The target is a putative toxin-antitoxin system toxin component of the PIN family, from a Solirubrobacterales bacterium.

Target sequence: MTLRALCDTNVLVSAFIAGGPPSRVIESSIEGRVELVLADPVLGELERVLNLKLGFEPERVRNITALLINISVAQIGAPTQPVEAITGDLDDDVVLACGVNAGVHVIVSGDRRHMLPVREHSGIRIISPQALLAELLGEQ

Starting nanobody, numbered sequentially along its chain: EVKLVESGGGLVQPGGSLRLSCAASGSGANLDLMGWYRQTPGKQRDLVADIDTDGNTRYGDSVKGRFTISRDNTKNTVYLQMNSLKPEDTAVYYCYGQGEFNLEYWGQGTQVTVSS

Computed backbone of the complex, before any changes:
Amino acid sequence: MTLRALCDTNVLVSAFIAGGPPSRVIESSIEGRVELVLADPVLGELERVLNLKLGFEPERVRNITALLINISVAQIGAPTQPVEAITGDLDDDVVLACGVNAGVHVIVSGDRRHMLPVREHSGIRIISPQALLAELLGEQ
Amino acid sequence: EVKLVESGGGLVQPGGSLRLSCAASGSGANLDLMGWYRQTPGKQRDLVADIDTDGNTRYGDSVKGRFTISRDNTKNTVYLQMNSLKPEDTAVYYCYGQGEFNLEYWGQGTQVTVSS
């Protein structure tokens, strides 16, 4: 069974501005070793960060988002119901809700303060990019 | 690029104390989260303590009550006061930082040895 993973905004940003585990998670998705799910709130925030904070040209932002959409297996909309307070951060709670609504197996985050300490929510494991890569190697 | 430099490690007898320091420098050195992990041979790095810019702290279970983490935001420096040291505290202690976009930074490590 191929894992379905939802990456938070910072994992996606890090994949395109730095090497290492976040970029390897995206590579694993391209190779079909993990199924990437995109959440609309995450994609919207990614676009804003890349353009407004990091100064990427609009064409480059569009190319990144088009790649992510093309390799993903599903795209989930923003929650329509009140979001459960789990992490202590409202934006992270929206990500958890998106993961629940999409039925993902894992949420991938590098956030050691709010997201990773949750460990598990509604059957969804919250794990680091490095932990995901280690699982993919162990499932040979 | 952020660089983390540790100091203060060494050899100490059981029951003794040490203070570790770690300074962050470079572009982006004002890190959201700073702290310490430790590693013994053949094991993964374990959280010792961390602290954010607001002063909120976390401690590993085995060090609660004995270790105290603090930071000086004006110097981008984190400190670990280690009291009542035990042989099982022997490890390489790594300074750790997390900045924007959860980017991670690691120091080269400093050896702490607790032995009679």

All the structures and outcomes here come from computational predictions assessed at the binding interface, and none has been measured.

What happens when the binder takes F101P and E104P, both in CDR3? Predicted binding is much weaker. In the starting design, F101 lies against target N10, V13, I17, V49, K53 and L54, with a backbone hydrogen bond to S14, while E104 forms a salt bridge with target R112. Proline offers neither a broad ring nor a charge, and it constrains the backbone. The mutant has no reliable docked model, and either substitution could be responsible.

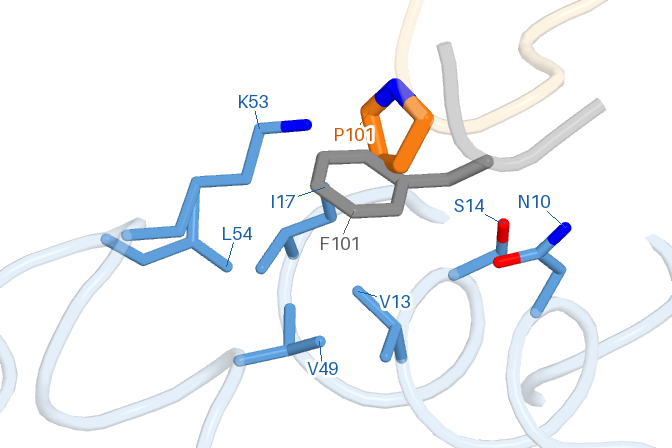
F101P is overlaid on the earlier pose near target V13, I17, V49 and L54, with the old side chain gray, the new one orange and target residues blue. The close-ups each come from a single predicted structure, whose polar contacts are dashed; only those that persist from model to model count as bonds in the text.

How does the starting design respond to Y96R with E104G, also in CDR3? It ranks far lower. Binder Y96 rests against target R112 and hydrogen-bonds to it. The pair puts a positive charge beside that arginine while removing the negative charge of E104. Repulsion is a plausible explanation, though the mutant cannot be placed on the target with confidence.

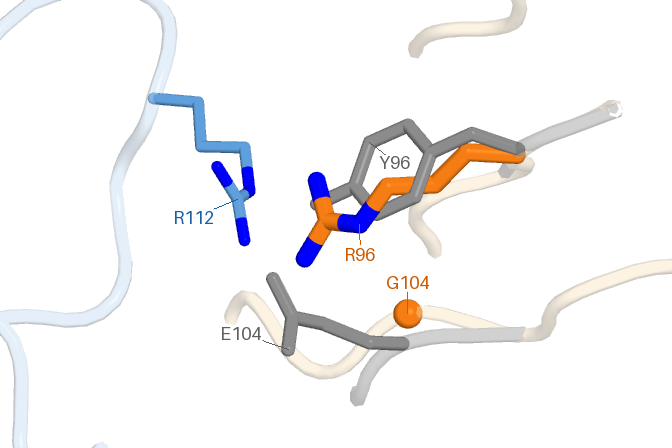
Y96R and E104G are overlaid on the earlier pose beside target R112.

What about N56D in CDR2 together with N102D in CDR3? The pair is predicted to be beneficial, and this mutant becomes the working design. Binder D56 keeps the backbone hydrogen bond to target R113, and its charge may suit that arginine. Binder D102 keeps the contacts with target N10, G110 and D111 and adds a hydrogen bond to the D111 backbone, but it also brings negative charge close to target D8 and D111. Neither substitution can be credited alone.

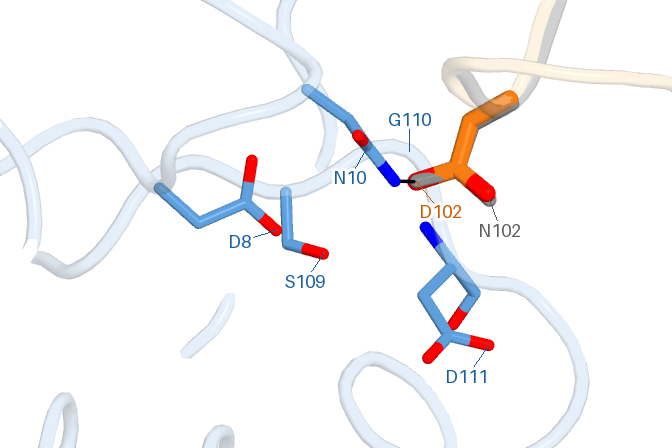
N102D is shown with target D8, N10, S109, G110 and D111.

Where does D52N in CDR2, paired with E104L, leave the design? Predicted binding is weaker. Binder D52 forms a salt bridge with target R113, which N52 hardly reaches. L104 still leans on target R112 but gives up the glutamate's salt bridge and its hydrogen bond to target Q130. Binder Q98 picks up contacts with R112 as Y96 loses its hydrogen bond there. The added packing seems a poor exchange for charge pairing.

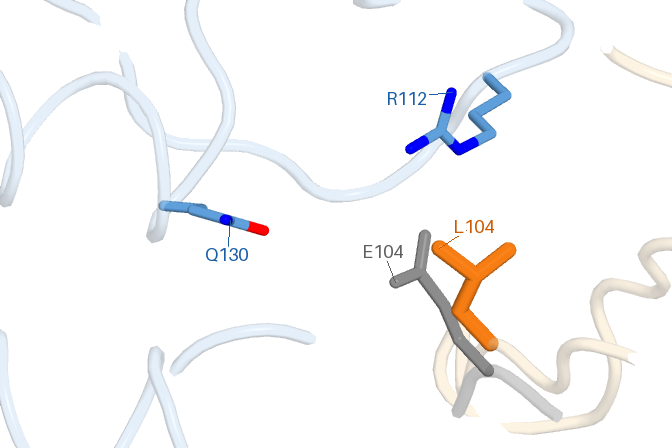
E104L is shown with target R112 and Q130.

Does G99A in CDR3 make a difference? It is predicted to be neutral, and the working design stays as it is. Neither glycine nor alanine makes lasting contact with the target here. Binder D102 is no longer flanked so closely by the charge of target D111, but this brings no clear gain.

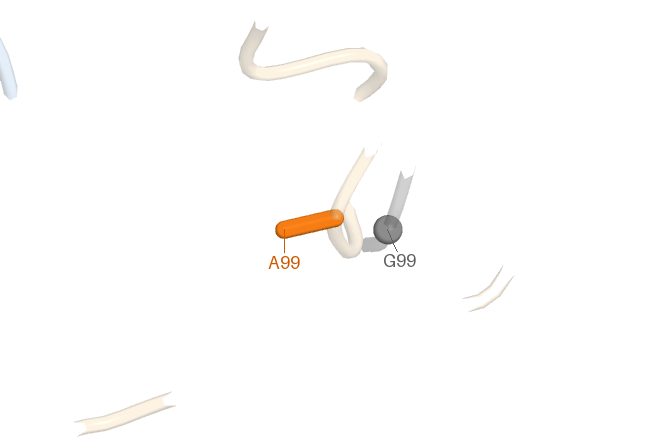
G99A is shown with no target residue near enough to draw.

How do the CDR3 substitutions Q98W and F101I fare? The mutant ranks far lower, with no dependable model of the complex. Binder Q98 hydrogen-bonds to the backbone of target G110, a bond that bulky tryptophan may be unable to reproduce. Isoleucine keeps position 101 hydrophobic, but its smaller, branched shape may cover the target's helices less well than a flat ring. Their effects cannot be separated.

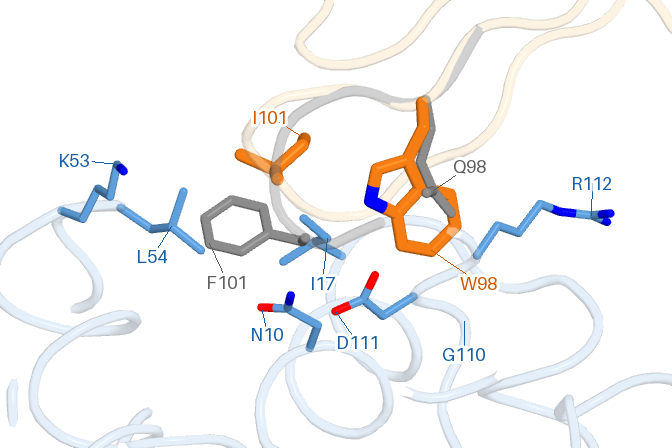
Q98W and F101I are overlaid on the earlier pose near target I17, L54, G110 and R112.

What does Y96M do on its own? Predicted binding is stronger, and the substitution joins the working design. Methionine gives up the tyrosine's hydrogen bond to target R112 but still lies against it. Binder Q98 now packs against R112 too, and D102 loses its close approach to the charge of target D111. A slimmer, flexible side chain may let the loop settle better around the arginine, outweighing the lost bond.

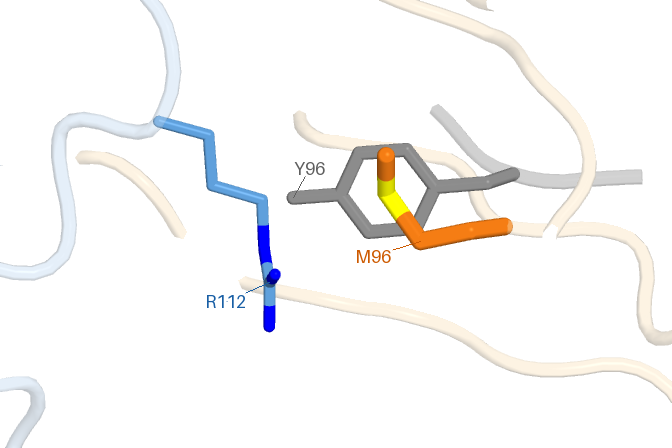
Y96M is shown beside target R112.

Does the shape change of L103I in CDR3 matter? The mutant ranks about the same and is not carried forward. Leucine touches target S14, whereas isoleucine touches target I17 and A18. One small contact patch appears to be worth about as much as the other.

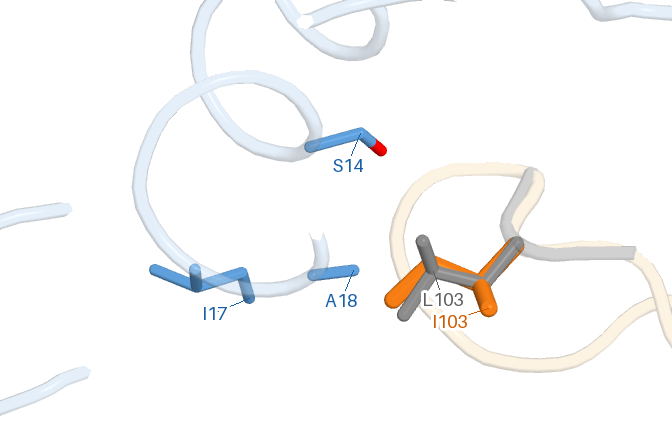
L103I is shown with target S14, I17 and A18.

What comes of combining G99A with D102N? The mutant ranks higher, and both substitutions enter the working design. Binder A99 still has no steady target contact. Restoring asparagine at 102 reduces packing but keeps the hydrogen bonds to target N10 and the D111 backbone, without placing a negative charge near target D8. Binder R58 also gains packing against target R113. Since G99A was neutral in an earlier background, charge relief is the likelier explanation, though D102N is not tested alone. It also suggests that N56D drove the earlier gain.

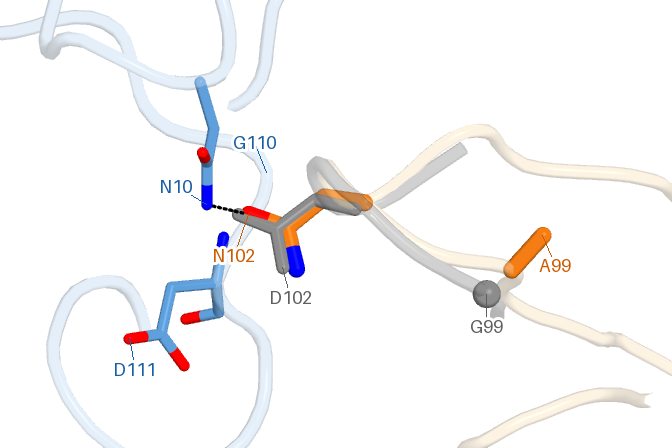
D102N and G99A are shown with target N10, G110 and D111.

How does CDR2 take D52Y? The substitution is predicted to be deleterious. Tyrosine lies against target R113 and hydrogen-bonds to its backbone, but the salt bridge from position 52 is gone. The neighbours rearrange too: binder D50 loses its salt bridge to R113 while D54 gains one, and L33 shifts from R113 to R112. The ring probably disturbs an acidic site that already fits the arginine well.

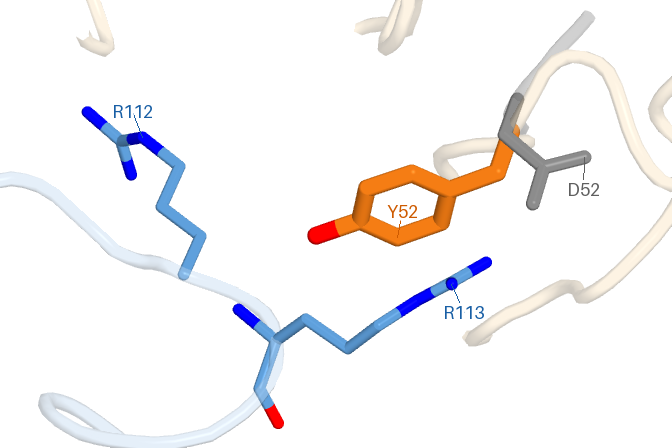
D52Y is shown with target R112 and R113.

What is the effect of D50Q in CDR2 with F101Y? Predicted binding is weaker. Binder Q50 hydrogen-bonds to the backbone of target R112 in place of the aspartate's salt bridge with R113. Binder D56 loses its bond to R113, and R58 moves its hydrogen bond from the R112 backbone to that of R113. Y101 preserves most of the phenylalanine's contacts but misses target K53. The lost salt bridge is a plausible cause, although the added hydroxyl may contribute.

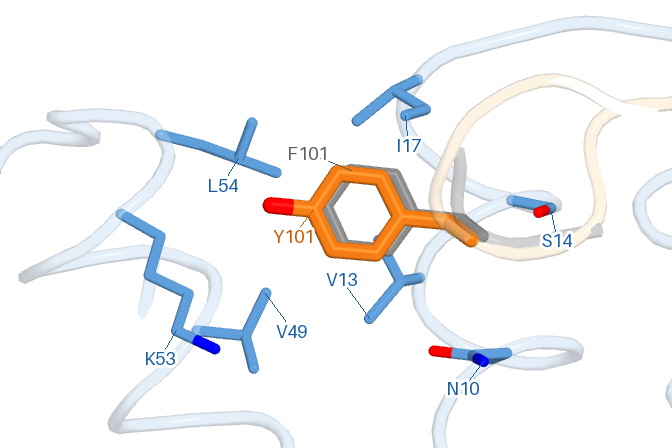
F101Y is shown with target N10, V13, S14, I17, V49, K53 and L54.

And if F101Y is paired with E104Y? This mutant ranks far lower, and its position on the target is uncertain. Tyrosine at 104 cannot form the glutamate's salt bridge with target R112, and its bulk may crowd the site. Y101 still docked in the preceding mutant, which points toward E104Y without isolating it.

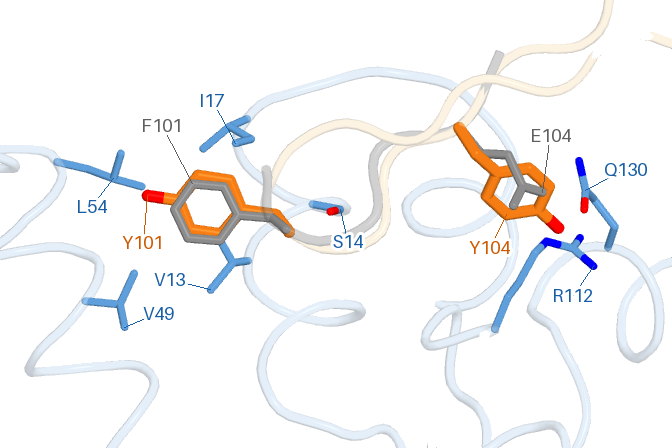
F101Y and E104Y are overlaid on the earlier pose near target I17, L54, R112 and Q130.

What does the charge reversal E104K do by itself? It is predicted to be strongly deleterious, and no credible pose emerges. The binder's glutamate pairs with target R112 and hydrogen-bonds to Q130. Lysine likely turns attraction to the arginine into repulsion, and here the loss can be traced to position 104 alone.

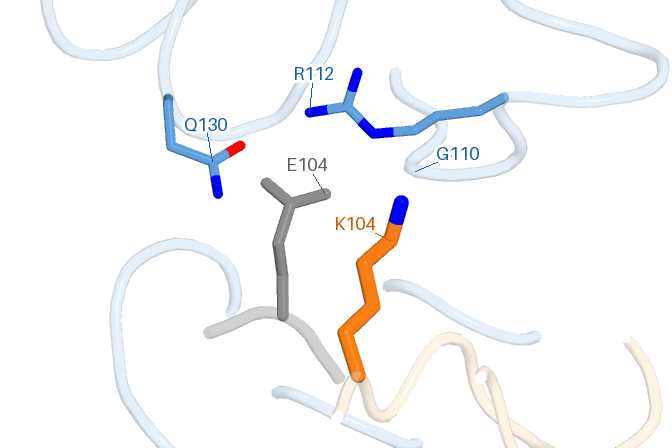
E104K is overlaid on the earlier pose with target G110, R112 and Q130.

How does the design rank with D56S and M96Y? It ranks far lower, although it still docks. Binder S56 has no steady target contact, so the hydrogen bond to R113 disappears. Y96 regains its hydrogen bond to target R112, but Q98 stops packing there, and binder N102 loses its bond to the target D111 backbone while gaining packing on N10. Undoing the favorable Y96M probably explains part of the drop, and D56S may add to it.

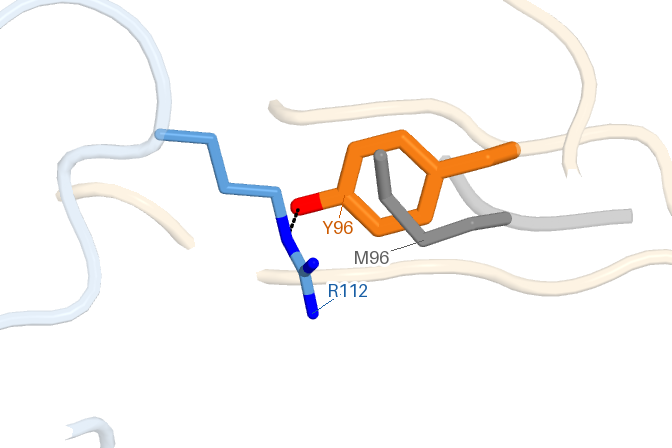
M96Y is shown beside target R112.

How does E104R compare with the working design? Predicted binding is much weaker, again without a trustworthy pose. Arginine can donate hydrogen bonds, but it would set a positive charge against target R112 where glutamate forms a salt bridge. Together with E104K, this suggests that the sign of the charge matters here.

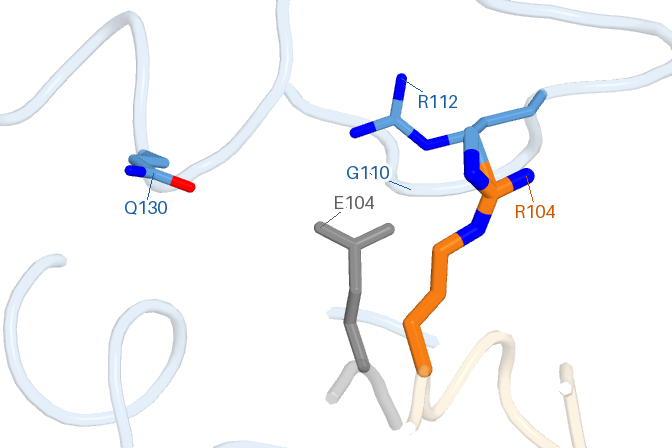
E104R is overlaid on the earlier pose with target G110, R112 and Q130.

The best design overall carries N56D, Y96M and G99A, with position 102 back to asparagine. It ranks far higher than the start, and its interface is predicted with confidence.

Final sequence: EVKLVESGGGLVQPGGSLRLSCAASGSGANLDLMGWYRQTPGKQRDLVADIDTDGDTRYGDSVKGRFTISRDNTKNTVYLQMNSLKPEDTAVYYCMGQAEFNLEYWGQGTQVTVSS

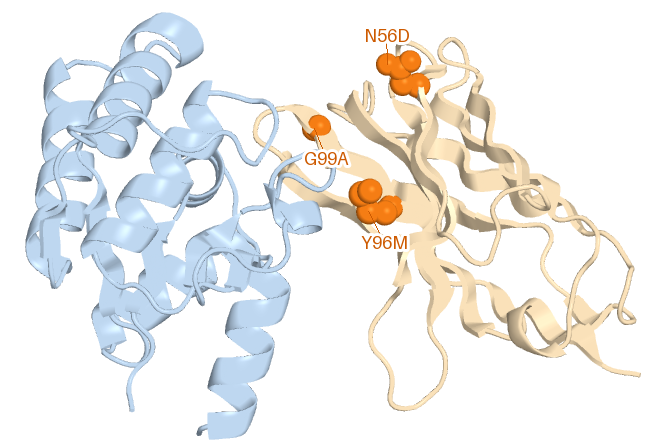
The final complex is shown with the target pale blue, the binder pale orange and side chains that differ from the start as orange spheres.

The predictions favor a binder that meets the target's loop arginines with acidic side chains. For target R113, that means aspartates at binder positions 50 and 52 for salt bridges, supported by D56. For target R112, it means glutamate at 104, which also reaches Q130, with Y37, Q98 and a flexible methionine at 96 packed around the arginine. Every mutant lacking E104 ranks lower, and a positive charge there is especially worth avoiding, as is tyrosine at 52.

Negative charge is not favored everywhere. Near target D8 and D111, neutral N102 appears preferable, keeping the hydrogen bonds without the likely repulsion. On the target's helices, the favored arrangement is phenylalanine at binder position 101 across V13, I17, V49 and L54, with E100 pairing with target K53, although neither position is varied alone. Binder positions 99 and 103 tolerate the conservative substitutions tried, while the combinations that bring proline or extra aromatic bulk into CDR3 are best avoided.